# Nanobody variants against an archaeal RelE/StbE toxin

The target is an archaeal type II toxin-antitoxin mRNA interferase toxin of the RelE/StbE family.

Target sequence: MSYTARLSKSFIKSVKVFPKDVKERIAESVKEILSNPYSGVQLVGGLKGFWKKRIGKYRIVYEIDEDNKLVLFLDVGLRSKIYSRMKR

Starting nanobody, numbered sequentially: QVQLVESGGGSVQAGGSLRLSCAASGNTSSIQLMGWFRQAPGKEREGVAALWILFGSTYYADSVKGRFTVSLDNAKNTVYLQMNSLKPEDTALYYCAAGDDIKNLNTLDPKSYSYWGQGTQVTVSA

All structures and binding effects described here, however plausible, are computed rather than measured.

## 1. Mutant Y59R, N104D

This mutant is predicted to bind more loosely than the starting design. In the binder's CDR2, Tyr59 grazes target Ala27, whereas Arg59 finds no steady partner. In CDR3, Asp104 packs against target Ser2, where Asn104 had no stable contact. The two effects cannot be separated, and neither change is kept.

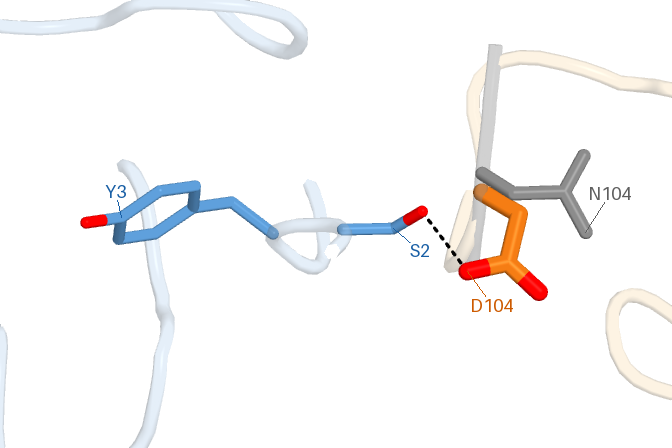
N104D near target Ser2 and Tyr3, with the old side chain gray, the new one orange and target residues blue. Throughout, dashed lines are the polar contacts of just the one model drawn; some don't hold up in repeat predictions, and the text doesn't count them.

## 2. Mutant S112Y

The modelled S112Y complex is less tight than that of the starting design. Neither serine nor tyrosine at this CDR3 position holds a target contact, but binder Trp52 loses its packing on target Val30, suggesting an indirect cost.

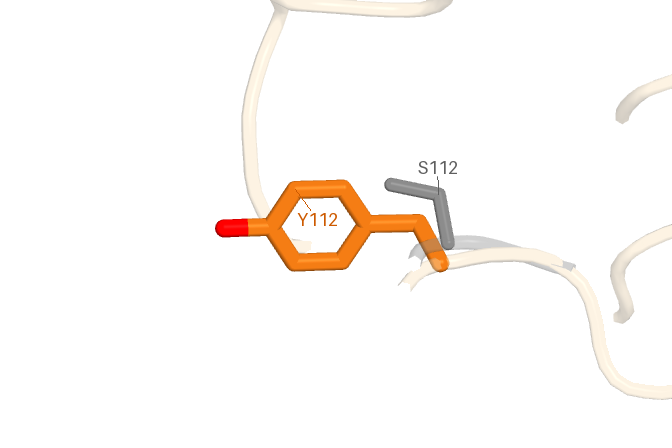
S112Y, with the old binder laid onto the new pose and no target residue close enough to draw.

## 3. Mutant F55M, Y59F

Predicted affinity after these CDR2 changes stands far below that of the starting design. Binder Phe55 originally packs against Phe11, Val15, Ile26 and Ala27, a hydrophobic patch on the target's helices, while Tyr59 skims Ala27. The mutant has no reliable pose. Flexible methionine may fill the patch less well than a ring, but the lost Tyr59 hydroxyl could also matter.

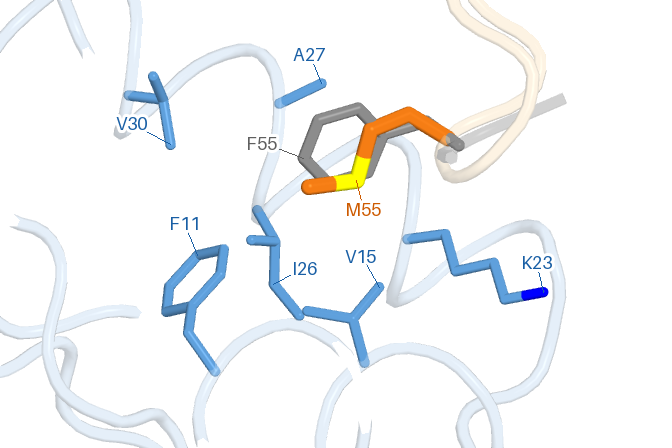
F55M with target Phe11, Val15, Lys23, Ile26, Ala27 and Val30.

## 4. Mutant L105Y

For this binder, L105Y is predicted to be roughly neutral. Leu105 in CDR3 has no steady contact, whereas the tyrosine lies against target Lys31 and Ser35, and binder Asp101 gains packing on target Thr4. These contacts bring no clear benefit, so the starting design is retained.

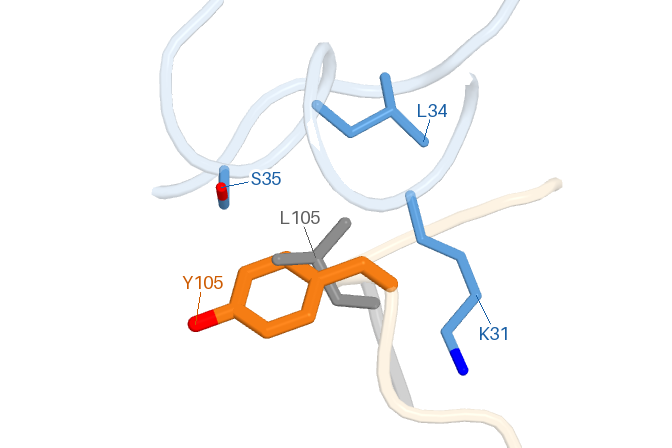
L105Y with target Lys31, Leu34 and Ser35.

## 5. Mutant I102S

In the model, I102S leaves the binder much better at binding the target. Ile102 in CDR3 has no stable contact, and Ser102 only brushes target Arg6, too little to explain the gain. A small polar residue may let the loop settle more favorably beside that target strand. This mutant becomes the best design so far.

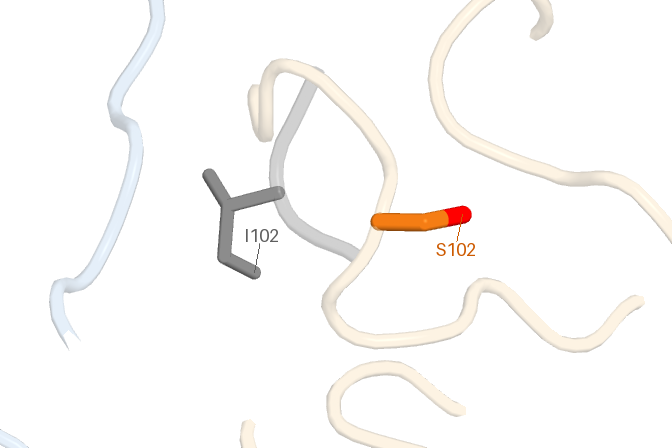
I102S, with the old binder laid onto the new pose and no target residue close enough to draw.

## 6. Mutant D101T

D101T is predicted to give a much looser binder than the best design so far. Both residues at this CDR3 position make only marginal contact with target Arg6 and Ile12, so the contacts do not explain the loss. Aspartate's negative charge may complement Arg6 or help shape the loop.

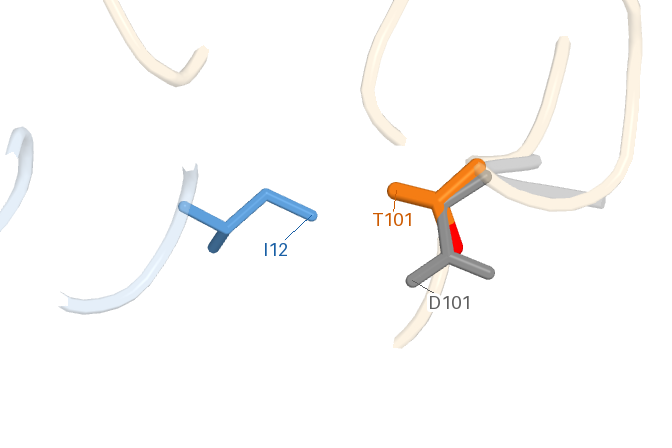
D101T with target Ile12.

## 7. Mutant Y59G

The computed Y59G complex is less tight than that of the best design so far. Glycine gives up the light touch on target Ala27, although binder Trp52 gains packing on target Ala5. Removing the ring may leave CDR2 less well supported.

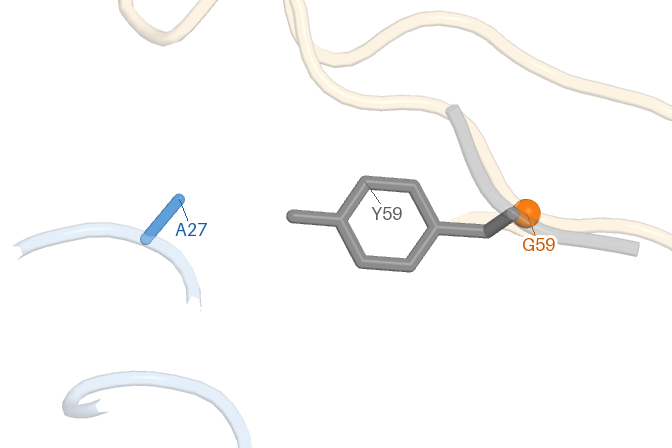
Y59G with target Ala27.

## 8. Mutant M34F, G99A

Predicted affinity after M34F and G99A stands above that of the best design so far. Neither position 34 in CDR1 nor position 99 in CDR3 contacts the target steadily, before or after. Fuller internal packing or a stiffer loop base could be responsible, but neither change can be credited alone. Both are carried forward with I102S.

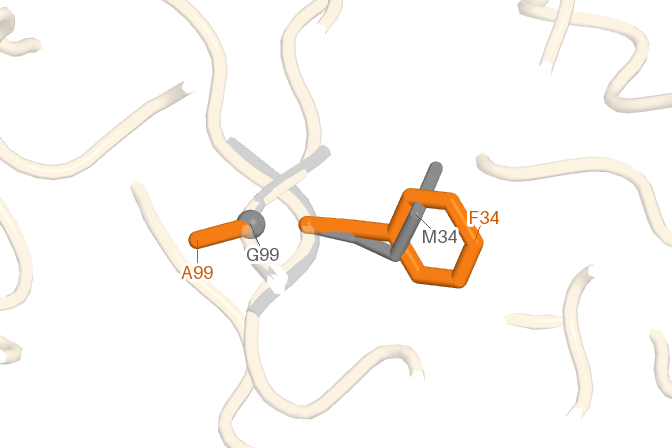
M34F and G99A, with no target residue close enough to draw.

## 9. Mutant S102I

Restoring isoleucine is predicted to hinder binding severely. Where Ser102 grazes target Arg6, Ile102 packs on target Ala5 and forms a backbone hydrogen bond with it. The pose shifts, bringing binder Phe55 against target Lys23 and binder Leu105 against target Leu34.

However, binder Trp52 leaves target Leu7, and binder Asn104 loses both its packing on target Thr4 and its hydrogen bond to Arg6. Serine thus seems to favor a better alignment of CDR3 along the strand, and it stays.

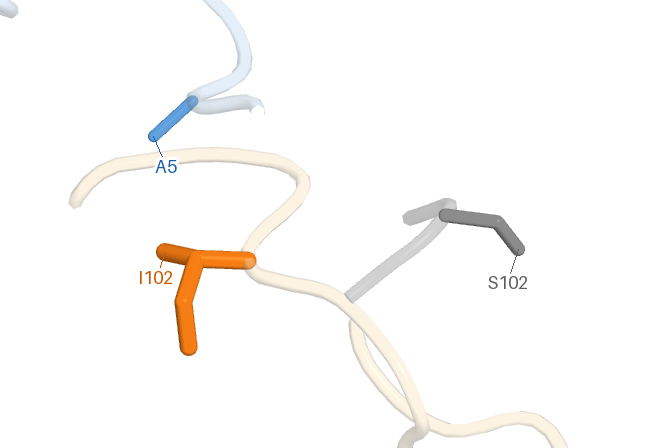
S102I with target Ala5, the old binder laid onto the new pose.

## 10. Mutant N106D

In the model, N106D leaves the binder much worse at binding than the best design so far. Asn106 in CDR3 lightly touches target Tyr3 and Thr4, and Asp106 similarly touches Ser2 and Thr4. This small difference does not account for the loss, which may reflect the added charge or the missing amide donor.

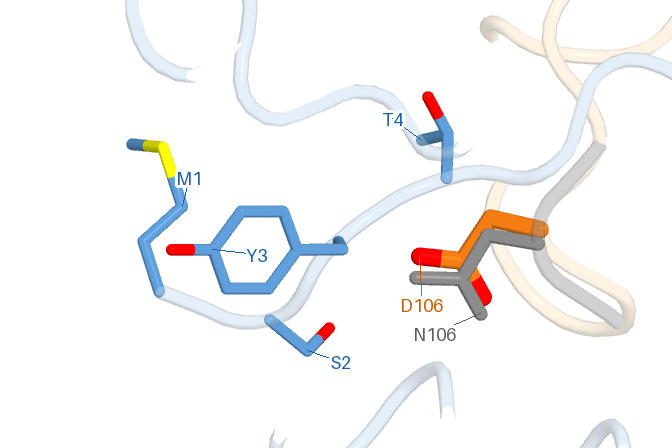
N106D with target Met1, Ser2, Tyr3 and Thr4.

## 11. Mutant L105W

L105W is expected to bind far more loosely than the best design so far. In that design, binder Leu105 makes a backbone-to-backbone hydrogen bond with target Ala5. Trp105 instead packs on target Leu34 in a shifted pose. Binder Trp52 loses target Leu7 and Val30, and binder Leu54 loses target Phe11.

The indole may not fit while the backbones are paired. Tyrosine was tolerated here, but in a design that lacked this bond.

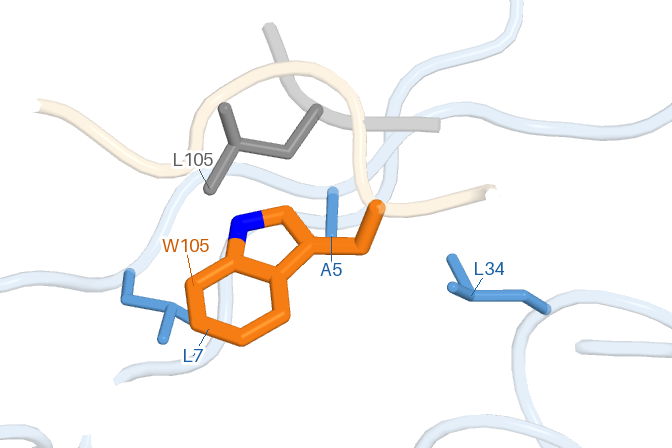
L105W with target Ala5, Leu7 and Leu34.

## 12. Mutant S57Y

The S57Y complex is predicted to be less tight than that of the best design so far. Ser57 in CDR2 just reaches target Ala27, whereas tyrosine packs on Glu24 and Ala27 and hydrogen-bonds to Glu28. Binder Tyr59 also gains packing on target Lys31, and binder Asn106 bonds to the backbone of target Tyr3. These gains leave the decline unexplained, though shielding the glutamates from water could be costly.

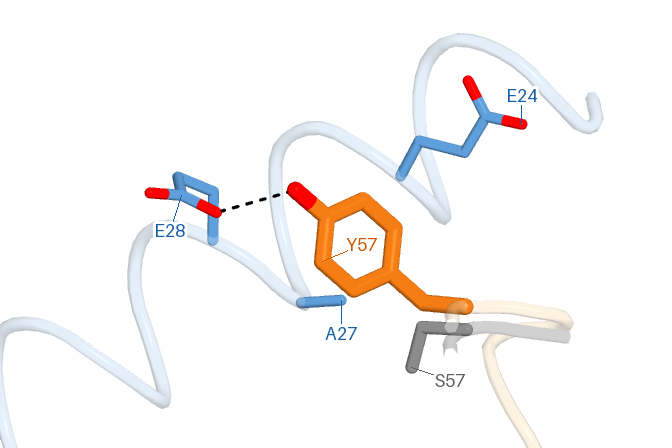
S57Y with target Glu24, Ala27 and Glu28.

## 13. Mutant L54Q

Computed affinity after L54Q stands about level with that of the best design so far. Leu54 in CDR2 packs on target Phe11, Ile12 and Val15, while glutamine packs on Leu7 and Ile12. Binder Trp52 and Phe55 pick up target Ala5 and Leu7, respectively, which may compensate. Leucine is retained.

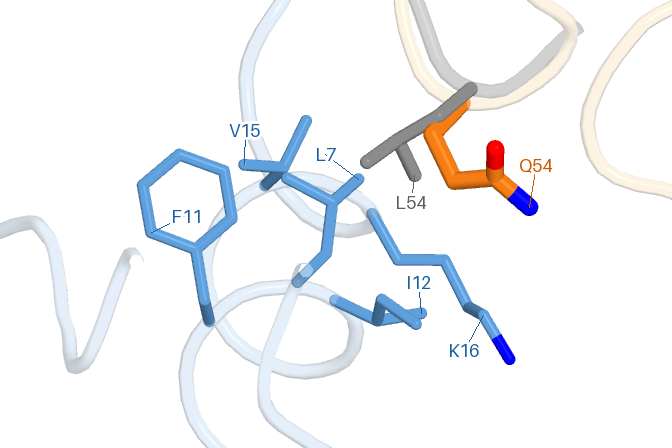
L54Q with target Leu7, Phe11, Ile12, Val15 and Lys16.

## 14. Mutant S112Y, S114D

Together, these CDR3 changes are predicted to be roughly neutral. Neither original serine has a steady contact, nor does Asp114, but Tyr112 packs on target Thr4 and binder Gln32 gains target Leu7. The milder result than for S112Y alone could stem from S114D or from the changes adopted since. Neither is kept.

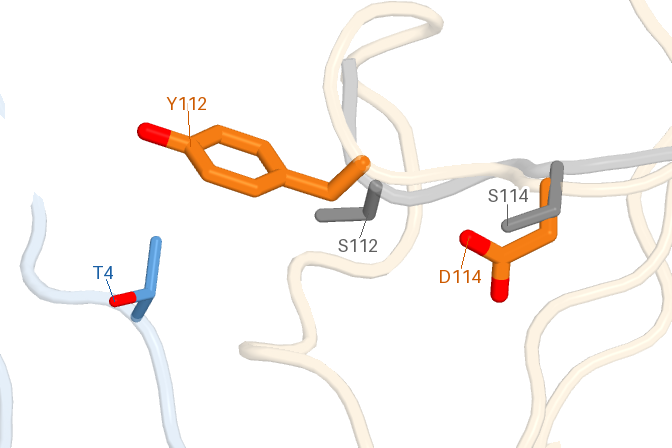
S112Y and S114D with target Thr4.

## 15. Mutant F55M, N106I

In the model, this pair leaves the binder much worse at binding than the best design so far. Met55 keeps target Val15, Ile26 and Ala27 but trades Phe11 for Lys23. Ile106 packs on target Arg6 and Leu70, replacing light contacts with Tyr3 and Thr4.

The pose shifts: binder Leu54 loses target Phe11 and Ile12, binder Trp52 moves from target Val30 onto those two residues, and binder Gln32 also meets Ile12. Either change could drive this rearrangement.

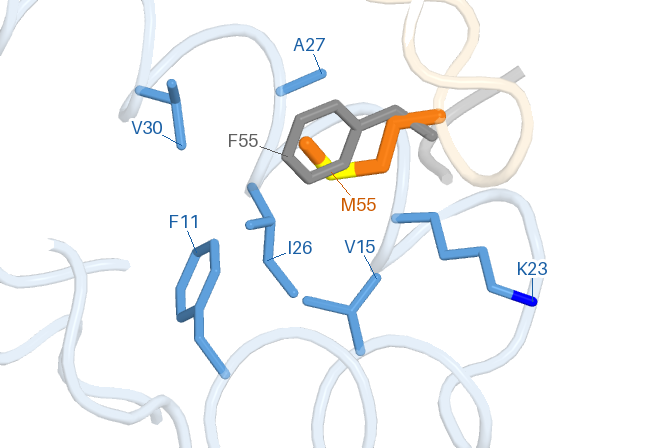
F55M with target Phe11, Val15, Lys23, Ile26, Ala27 and Val30.

## 16. Mutant L105N

L105N is predicted to bind far more loosely than the best design so far. The backbone bond to target Ala5 disappears, and Asn105 only skims target Lys31, Leu34 and Ser35 in a shifted pose. Binder Trp52 loses target Leu7, and binder Asn104 loses target Thr4 and Arg6. Since both asparagine and tryptophan disrupt the pairing, leucine's size and hydrophobicity probably help position the backbone.

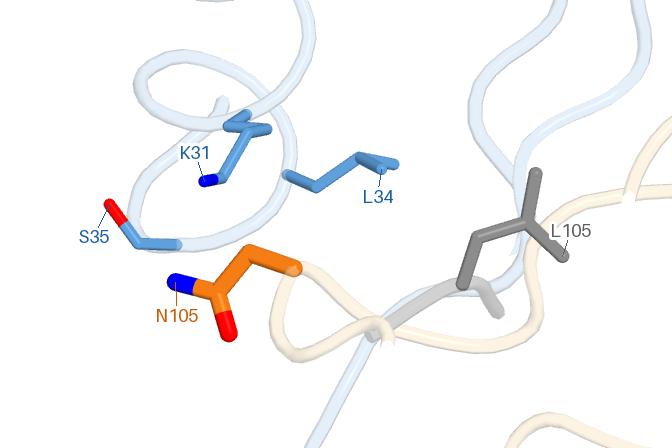
L105N with target Lys31, Leu34 and Ser35, the old binder laid onto the new pose.

## Final design and the target's preferences

The best design overall carries M34F, G99A and I102S. It has a confidently modelled interface and is predicted to bind far better than the starting design.

Final sequence: QVQLVESGGGSVQAGGSLRLSCAASGNTSSIQLFGWFRQAPGKEREGVAALWILFGSTYYADSVKGRFTVSLDNAKNTVYLQMNSLKPEDTALYYCAAADDSKNLNTLDPKSYSYWGQGTQVTVSA

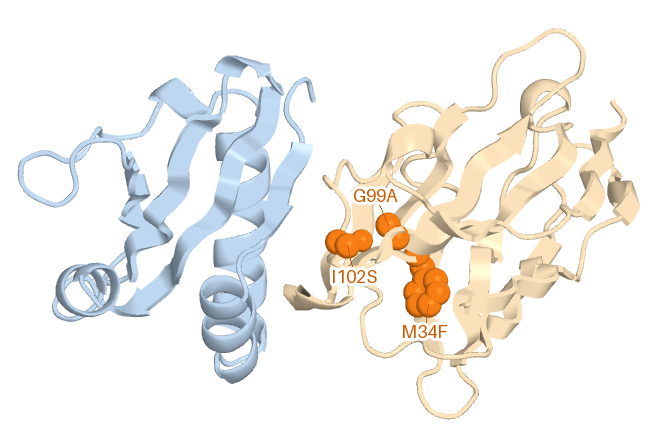
The final complex, with the target pale blue, the binder pale orange and side chains that differ from the start as orange spheres.

The predictions favor a hydrophobic CDR2 against the target's helices. Binder Trp52 covers target Leu7 and Val30, while Phe55 covers Phe11, Val15, Ile26 and Ala27. Both are best left aromatic, although Trp52 was never varied and Phe55 never alone. Binder Leu54 packs on target Phe11, Ile12 and Val15, but glutamine is tolerated in its place.

They also favor a CDR3 aligned with the target's first strand. Binder Leu105 pairs with the backbone of target Ala5, and the amide-bearing Asn104 hydrogen-bonds to target Arg6 while packing on Thr4 and Leu70. Small, polar Ser102, acidic Asp101 and neutral Asn106 matter despite little direct contact, and Phe34 with Ala99 helps as a pair.

The models argue against isoleucine at binder position 102, threonine at 101, aspartate at 106, tryptophan or asparagine at 105, tyrosine at 57 and glycine at 59. Extra contacts are no guarantee of better predicted binding, especially when they displace the CDR2 packing or the strand pairing.